# Reworking a minibinder against a bacterial tRNA-specific adenosine deaminase

The binder covers a surface formed mainly by two helices of its target, a bacterial tRNA-specific adenosine deaminase. One helix, near the N-terminus, presents a row of glutamates. The other, much later in the chain, runs from a small hydrophobic patch to an arginine-rich end. All structures and outcomes here are a structural model's predictions, plausible but never checked by measurement.

Target: MDELHLRFMETAIEEAEKAGQRDEVPIGAILVDESGNVLAKACNLTITASDPTAHAEILVLRQAAEKINNYRLLNTTLYVTVEPCLMCMGAIVHARVAKVVFGAWDPKWGAAGSLYDFSKDLRLNHQPEIIGGVCEDVCRTLMQSFFRRKRIARGQGSSRPESGSGRPDMHGAAEHRAGYEF

Starting minibinder, 63 residues: QSESEEAEEARDRRMERLFESLLKRAEASGGSDEDAEDIRRALRRFRKAVRKRRAARRARSQQ

Structure prediction before any mutation:
């Protein structure tokens, strides 16, 4: 059981790496049917496709729905490297996905237990089962490395430092939370 | 050793192999040395956490 989730999450991580190699946010996803067949794989493409909805989850749901000719993806499990946001959880609910297995928690945007938990809102007509934290350390490391690199790139384009004090950056935990969710 | 301990150790070994595989791919791609170093740091932290857990378990079993 844990072995199966780890194996499928490894496949989603490979998709996340592909996104990172393309300078996309390194999030990957796969959808698996009840028999263990992979119906679809995708990675984040928001920048490449100029599409704010081109999250790995959305692309996987679209591909799987097209493959089976049905927008209802019953008895499937979605594996995604980062906790789904509010948009993706809405799509997951509409698709009737049975289970969502995710890696890294997203305290800022996550809608499967962090900022919101759409899986437990009984007013909705479907509640997927949620399993978080699978391969969490690896998934979080990919995200943290990507955003650290992006901050450095933006800092290199900024104005010259005004003084040569040379003091270490004292922006510990507060700046970590404010600027470095990942 | 209990079944729970065996399962935890197996999970730890699989996670360590996953980190190592990720590191190999980062090094082989010729990509950012910073990415590889971030992965190395994460792997060191993971190994340290595993050792700490095992030491705490041993201390409890010696009561």
């Amino acid at each position: 059981m844990d072995e199966l989730h780890l194996r499928f999450m490894e496949t989603a991580i490979e998709e996340a790496e592909k996104a990172g190699q393309r300078d996309e946010v390194p999030i990957g996803a796969i959808l698996v049917d009840e028999s263990g067949n992979v119906l679809a794989k995708a990675c984040n493409l928001t920048i490449t496709a100029s599409d704010p909805t081109a999250h790995a989850e959305i692309l996987v749901l679209r591909q799987a729905a097209e493959k089976i000719n049905n927008y209802r993806l019953l008895n499937t499990t979605l594996y995604v490297t980062v906790e789904p946001c509010l948009m993706c959880m809405g799509a997951i609910v509409h698709a009737r996905v049975a289970k969502v297995v995710f890696g890294a928690w997203d305290p800022k945007w996550g809608a499967a237990g962090s900022l919101y938990d759409f899986s437990k809102d009984l007013r909705l007509n479907h509640q997927p089962e949620i399993i978080g934290g699978v391969c969490e350390d690896v998934c979080r490391t990919l995200m943290q490395s990507f955003f650290r690199r992006k901050r450095i790139a933006r800092g290199q384009g900024s104005s010259r430092p005004e003084s040569g004090s040379g003091r270490p950056d004292m922006h510990g935990a507060a700046e970590h939370r404010a600027g470095y969710e990942f | 050793q209990s079944e729970s301990e065996e399962a935890e150790e197996a999970r730890d070994r699989r996670m360590e192999r996953l980190f190592e595989s990720l590191l190999k791919r980062a090094e082989a791609s010729g990509g950012s040395d910073e990415d590889a170093e971030d992965i190395r740091r994460a792997l060191r932290r993971f190994r340290k956490a595993v050792r700490k857990r095992r030491a705490a378990r041993r201390a409890r079993s010696q009561q």

On the binder's first helix, Arg14 forms salt bridges with target Glu3 and Glu10, and Arg25 pairs with Glu17. Between them, binder Met15, Leu18, Phe19 and Leu22 spread across a surface that includes target Cys135, Val138 and Leu142. On the second helix, Glu34, Asp35 and Asp38 face target Ser145, Arg148 and Arg149, while Ala42 rests on Thr141.

Each variant is built on the current lead, the best design so far, and compared with it. The starting design is the first lead.

## Phe19 to Thr

For Phe19 to Thr, the predicted call is much worse. In the lead, the binder's aromatic ring lies against target Asp137 and Val138. With threonine, the model finds no convincing placement for the binder. A short, partly polar side chain probably cannot cover the same surface.

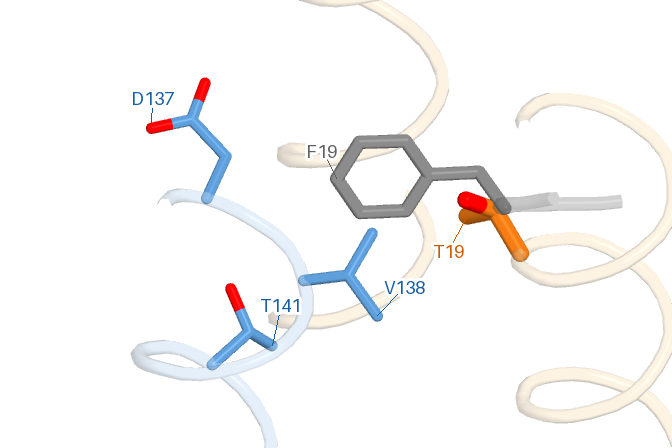
Binder Phe19 to Thr near target Asp137, Val138 and Thr141, with the old side chain gray, the new one orange and target residues blue. Dashes in these pictures mark polar contacts in a single prediction; a bond that most other predictions lack is treated as absent in the text.

## Leu18 to Val, Phe19 to Asp, Asp35 to Glu and Asp38 to Arg

Together, Leu18 to Val, Phe19 to Asp, Asp35 to Glu and Asp38 to Arg appear to impair predicted binding severely. No reliable complex emerges. The first two swaps shrink the binder's hydrophobic cover over target Val138, and the third lengthens the acid paired with Arg149. The last puts a positive charge where an aspartate pairs with target Arg148. Several of these could hurt, and their effects cannot be separated here.

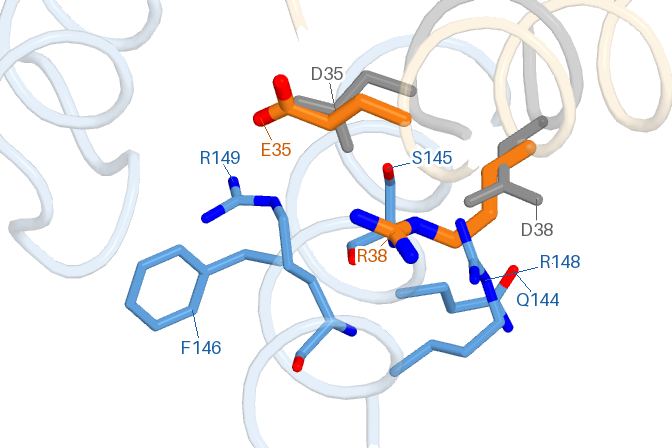
Binder Asp35 to Glu and Asp38 to Arg, laid onto the earlier design's pose, near target Ser145, Arg148 and Arg149.

## Phe19 to Asn

Set against the current lead, the Phe19 to Asn variant ranks far lower for predicted binding. The ring's packing on target Asp137 and Val138 gives way to an uncertain pose. An amide could in principle hydrogen-bond to the aspartate, but it is likely a poor substitute for a broad nonpolar face.

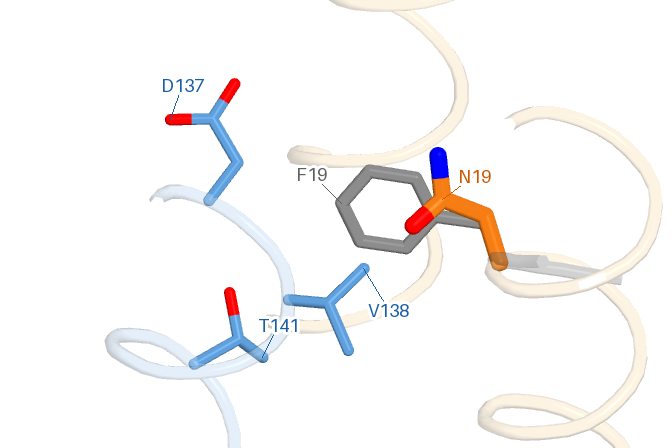
Binder Phe19 to Asn beside target Asp137, Val138 and Thr141.

## Leu18 to Gln

In the Leu18 to Gln variant, the modelled interaction with the target is greatly weakened. The binder's leucine sits between the two target helices, touching Glu10, Cys135 and Val138. Glutamine is similar in size, yet the binder no longer docks convincingly. I suspect the cost is burying a polar amide without suitable hydrogen-bond partners.

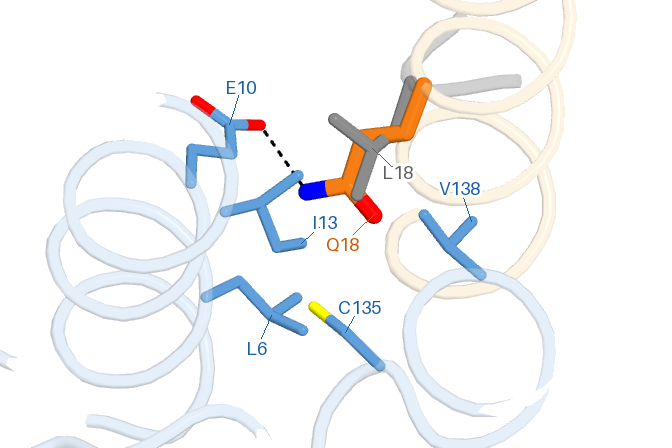
Binder Leu18 to Gln among target Leu6, Glu10, Ile13, Cys135 and Val138.

## Asp35 to Ala

The computed call on Asp35 to Ala is better. The binder's aspartate hydrogen-bonds to target Ser145 and forms a salt bridge with Arg149, whereas alanine keeps only the packing on Arg149. The contacts alone do not explain the gain. Alanine favors a helix more than aspartate does, and removing a charge between binder Glu34 and Asp38 may ease repulsion. This variant becomes the lead, carrying Ala35 forward.

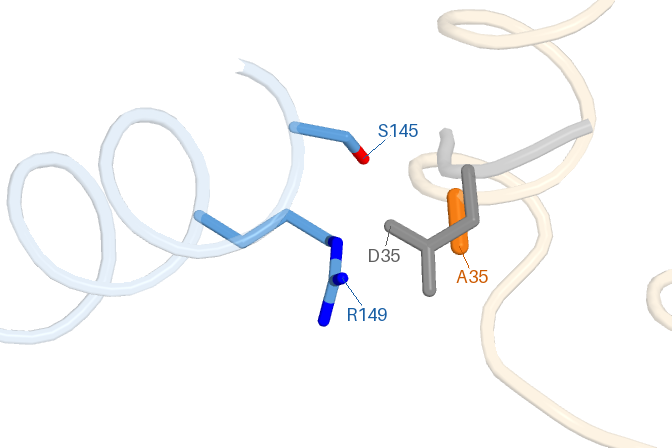
Binder Asp35 to Ala next to target Ser145 and Arg149.

## Arg25 to Glu, Ala35 to Tyr, Asp38 to Asn and Phe46 to Ile

The combination of Arg25 to Glu, Ala35 to Tyr, Asp38 to Asn and Phe46 to Ile appears to impair modelled binding badly. The binder adopts a different pose. Position 25, its charge reversed, leaves target Glu17 and pairs with Arg149. Binder Tyr35 lies along target Gln144, Ser145 and Arg148.

Binder Asn38 loses the aspartate's bonds to target Ser145 and Arg148, and only grazes Thr141 and Gln144. Binder Ile46 meets target Val138, where the phenylalanine just brushes Asp137. The new contacts evidently fail to make up for the old arrangement, though no single swap can be blamed.

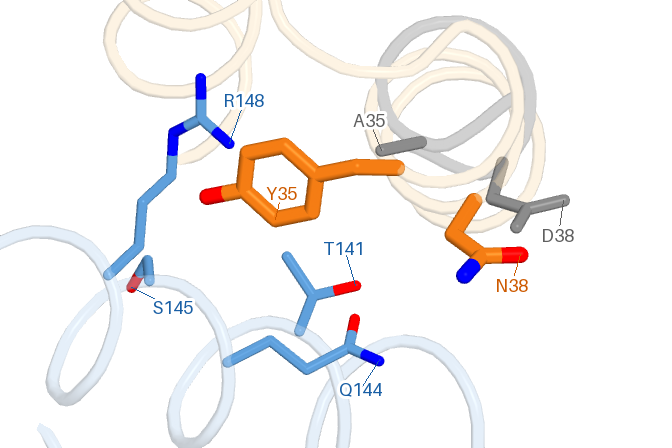
Binder Asp38 to Asn and Ala35 to Tyr, with the old binder laid onto the new pose, near target Thr141, Gln144, Ser145 and Arg148.

## Ala42 to Val

Compared with the current lead, Ala42 to Val ranks much lower for expected binding. The binder's alanine rests its methyl group on target Thr141, and with valine the docking becomes unreliable. The helices may approach too closely here to accommodate a branched side chain comfortably.

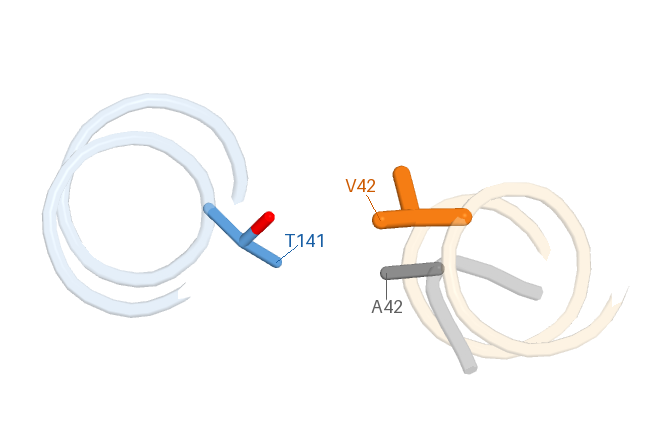
Binder Ala42 to Val opposite target Thr141.

## Arg11 to Lys, Leu18 to Ala, Leu22 to Gln and Glu34 to Val

With Arg11 to Lys, Leu18 to Ala, Leu22 to Gln and Glu34 to Val, the predicted interaction is sharply weakened. The model cannot settle on a pose. In the lead, binder Arg11 has no lasting target contact, Leu18 touches target Glu10 and Val138, Leu22 touches Glu17 and Leu142, and Glu34 leans on Arg149. Losing both leucines is a plausible cause, but the four swaps are confounded.

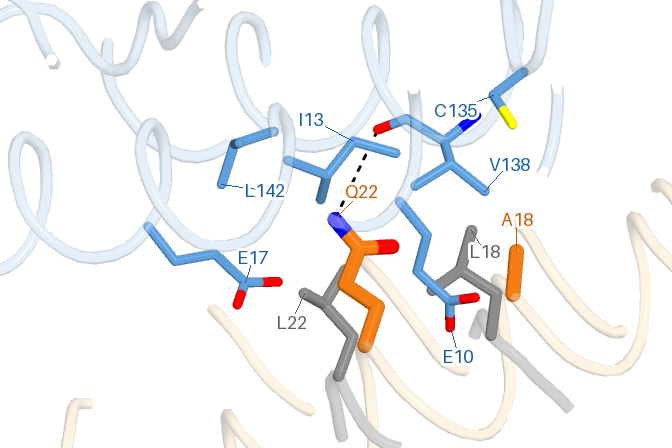
Binder Leu22 to Gln and Leu18 to Ala near target Glu10, Glu17, Val138 and Leu142.

## Arg14 to Met

For Arg14 to Met, the predicted call is about the same. The binder gives up its salt bridges to target Glu3 and Glu10, while methionine keeps the contact with Leu6 and adds packing on Arg7. Exposed salt bridges often contribute little because water competes for the charges, so nonpolar packing may compensate. The lead keeps Arg14.

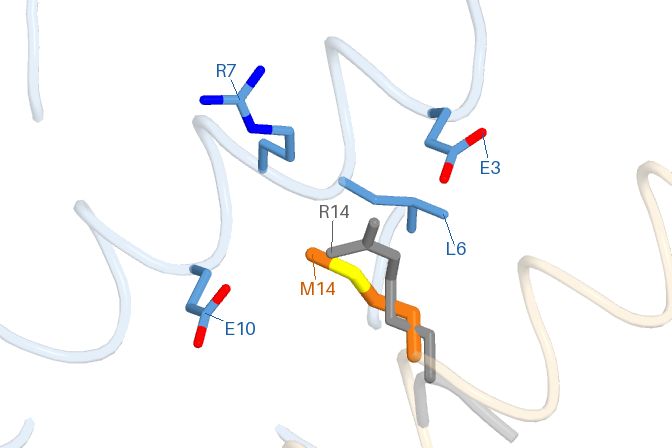
Binder Arg14 to Met beside target Glu3, Leu6, Arg7 and Glu10.

## Arg11 to Leu, Met15 to Asp, Phe19 to Val and Glu34 to Asp

Arg11 to Leu, Met15 to Asp, Phe19 to Val and Glu34 to Asp together appear to reduce predicted binding drastically. No trustworthy pose remains. Binder Arg11 has no stable contact to lose, but Asp15 replaces methionine's packing on target Cys135 with a charge, and Asp34 shortens the side chain lying on Arg149. Binder Val19 is much smaller than the ring, which in this lead spans target Asp137, Val138 and Thr141. The hydrophobic losses are likely contributors, although neither is isolated.

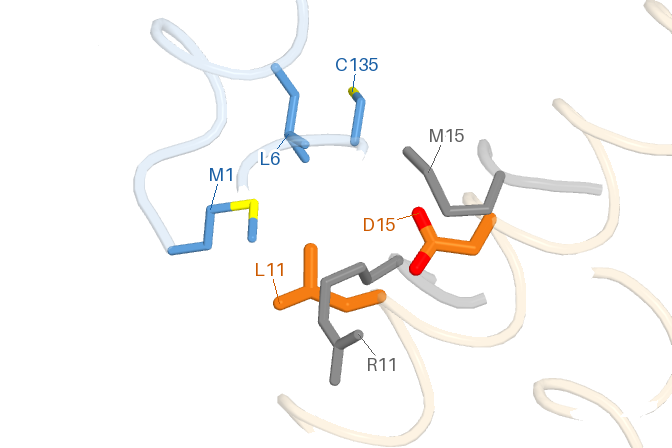
Binder Met15 to Asp and Arg11 to Leu, laid onto the earlier design's pose, near target Met1, Leu6 and Cys135.

## Phe19 to Asp

Next to the current lead, the Phe19 to Asp variant ranks far lower for computed binding. The binder's placement becomes doubtful once the ring leaves target Asp137, Val138 and Thr141. Lost nonpolar surface is probably the main problem, and a carboxylate facing target Asp137 could add repulsion.

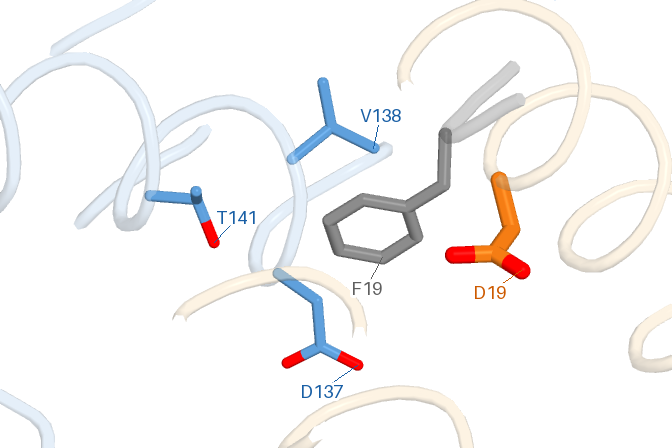
Binder Phe19 to Asp, laid onto the earlier design's pose, by target Asp137, Val138 and Thr141.

## Phe19 to Thr with Ala35 present

When Phe19 to Thr is made in the Ala35 lead, the predicted interaction is heavily weakened. As in the starting design, no dependable complex forms. Whatever the binder gains from Ala35 does not seem to offset losing the ring from the patch around target Val138.

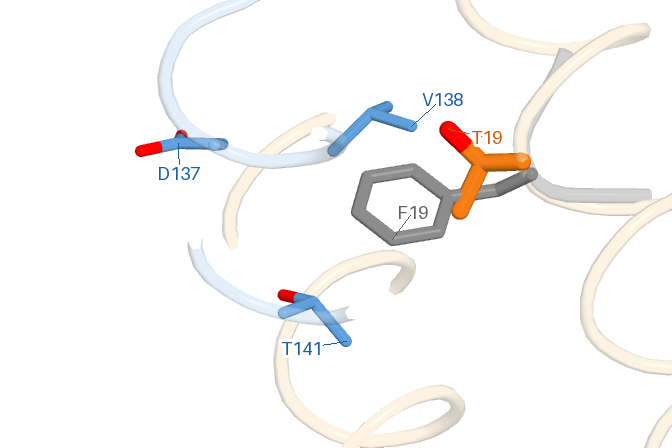
Binder Phe19 to Thr facing target Asp137, Val138 and Thr141.

## Asp38 to Ala

The modelled call on Asp38 to Ala is much worse. The binder's aspartate hydrogen-bonds to target Ser145 and forms a salt bridge with Arg148. Alanine can do neither, and the pose becomes uncertain. The same substitution helps one helical turn away, at position 35, which suggests that Asp38 is the acid anchoring this end of the binder.

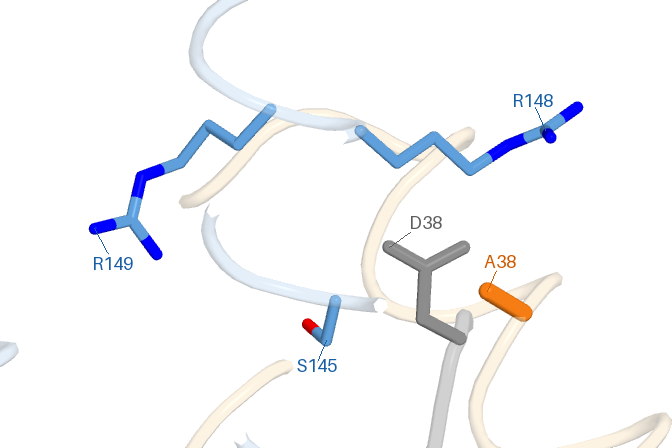
Binder Asp38 to Ala near target Ser145, Arg148 and Arg149.

## Phe19 to Asn with Ala35 present

In the Ala35 lead, Phe19 to Asn appears to impair expected binding severely. The binder again lacks a credible position without the ring on target Asp137, Val138 and Thr141. Asparagine and threonine both fare poorly despite being neutral, so charge repulsion cannot be the general explanation at this site. Size and hydrophobicity fit better.

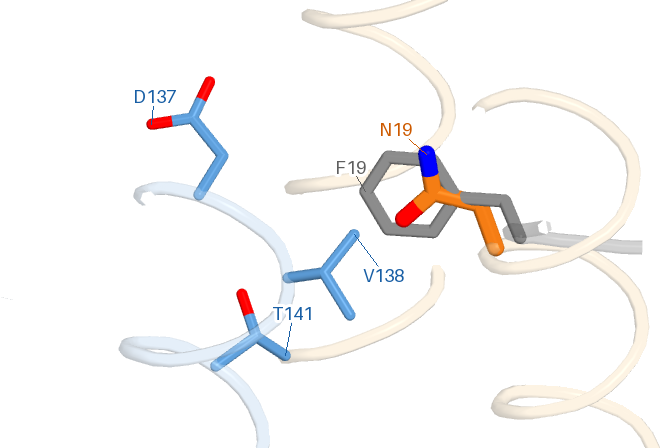
Binder Phe19 to Asn opposite target Asp137, Val138 and Thr141.

## Ala10 to Arg, Arg14 to Met, Arg17 to Lys and Leu18 to Ile

Benchmarked against the current lead, the variant with Ala10 to Arg, Arg14 to Met, Arg17 to Lys and Leu18 to Ile ranks higher for predicted binding. Binder Arg10 forms a salt bridge with target Glu3, where alanine makes no persistent contact. Met14 gives up the arginine's salt bridges and lies on target Glu3, Leu6 and Arg7. Ile18 preserves leucine's contacts with target Glu10 and Val138, and position 17 has no steady partner before or after.

One reading is that Arg10 takes over the charge pairing while Met14 supplies packing. Met14 alone makes little difference, however, and the other swaps are not tested singly, so the credit belongs to the set. All four pass into the new lead.

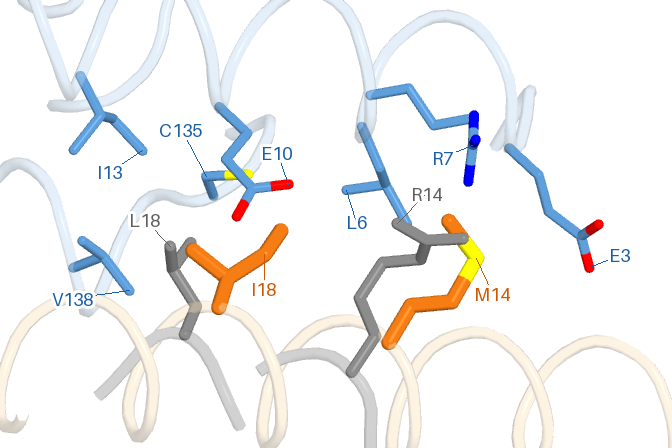
Binder Leu18 to Ile and Arg14 to Met among target Glu3, Leu6, Arg7, Glu10 and Val138.

## Ala42 to Val in the lead carrying Arg10

With Ala42 to Val in this lead, the computed interaction is greatly weakened. The binder's valine still touches target Thr141, but binder Glu34 loses its contact with target Arg149. The extra bulk may nudge the second helix out of place, which would also fit the earlier result with valine.

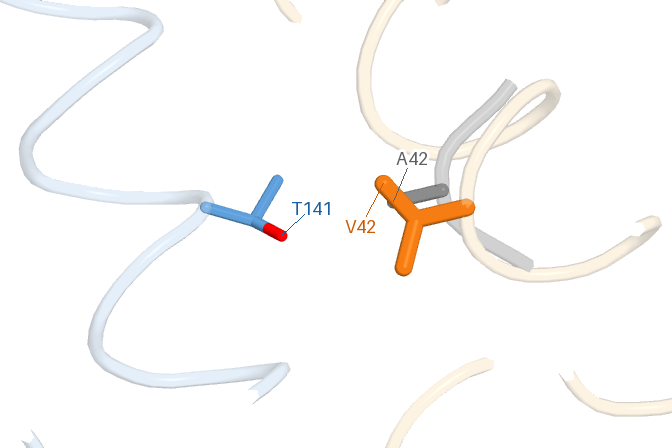
Binder Ala42 to Val against target Thr141.

## Ala26 to Gln

For Ala26 to Gln, the predicted call is essentially no difference. Neither side chain holds a contact with the target, which probably explains the tolerance. Neighboring binder Arg25 picks up packing on target Glu14 without evident benefit. The lead keeps Ala26.

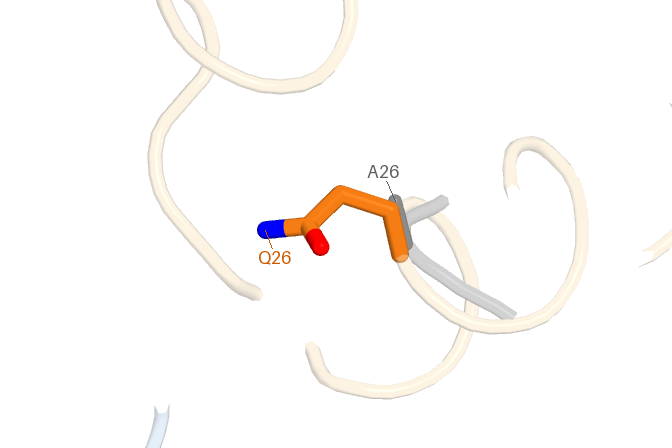
Binder Ala26 to Gln, with no target residue close enough to be drawn.

## The final design and what the target asks of a binder

The best design combines Ala10 to Arg, Arg14 to Met, Arg17 to Lys, Leu18 to Ile and Asp35 to Ala. Its predicted binding ranks far above that of the starting design, and its interface is modelled with confidence.

Final sequence: QSESEEAEERRDRMMEKIFESLLKRAEASGGSDEAAEDIRRALRRFRKAVRKRRAARRARSQQ

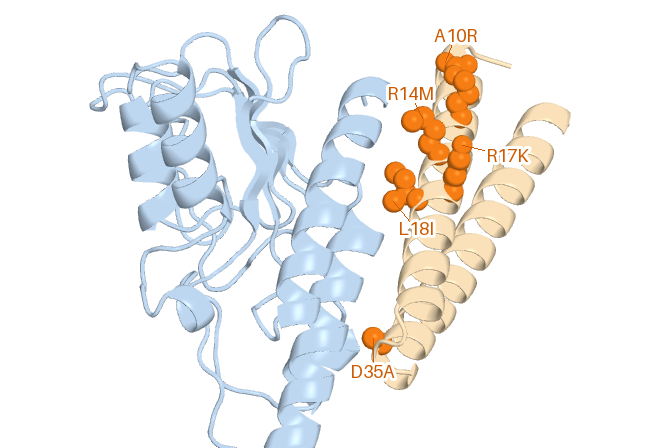
The whole final complex, with the target pale blue, the binder pale orange and the side chains that differ from the start as orange spheres.

The predictions favor a hydrophobic center on the binder's first helix, with Phe19 over target Asp137 and Val138, and leucine or isoleucine at position 18 between Glu10 and Val138. Binder Met15 on target Cys135 and Leu22 on Leu142 complete this strip, though neither is tested alone. On the second helix, the model favors Asp38 for target Ser145 and Arg148, a residue as small as Ala42 against Thr141, and alanine over aspartate at position 35.

The edges seem more flexible. Binder position 14 accepts arginine or methionine over target Leu6, and the best design pairs Arg10 with target Glu3 and Arg25 with Glu17. The predictions argue against small or polar replacements for Phe19, a polar residue at position 18, removing the carboxylate at 38 and adding bulk at 42.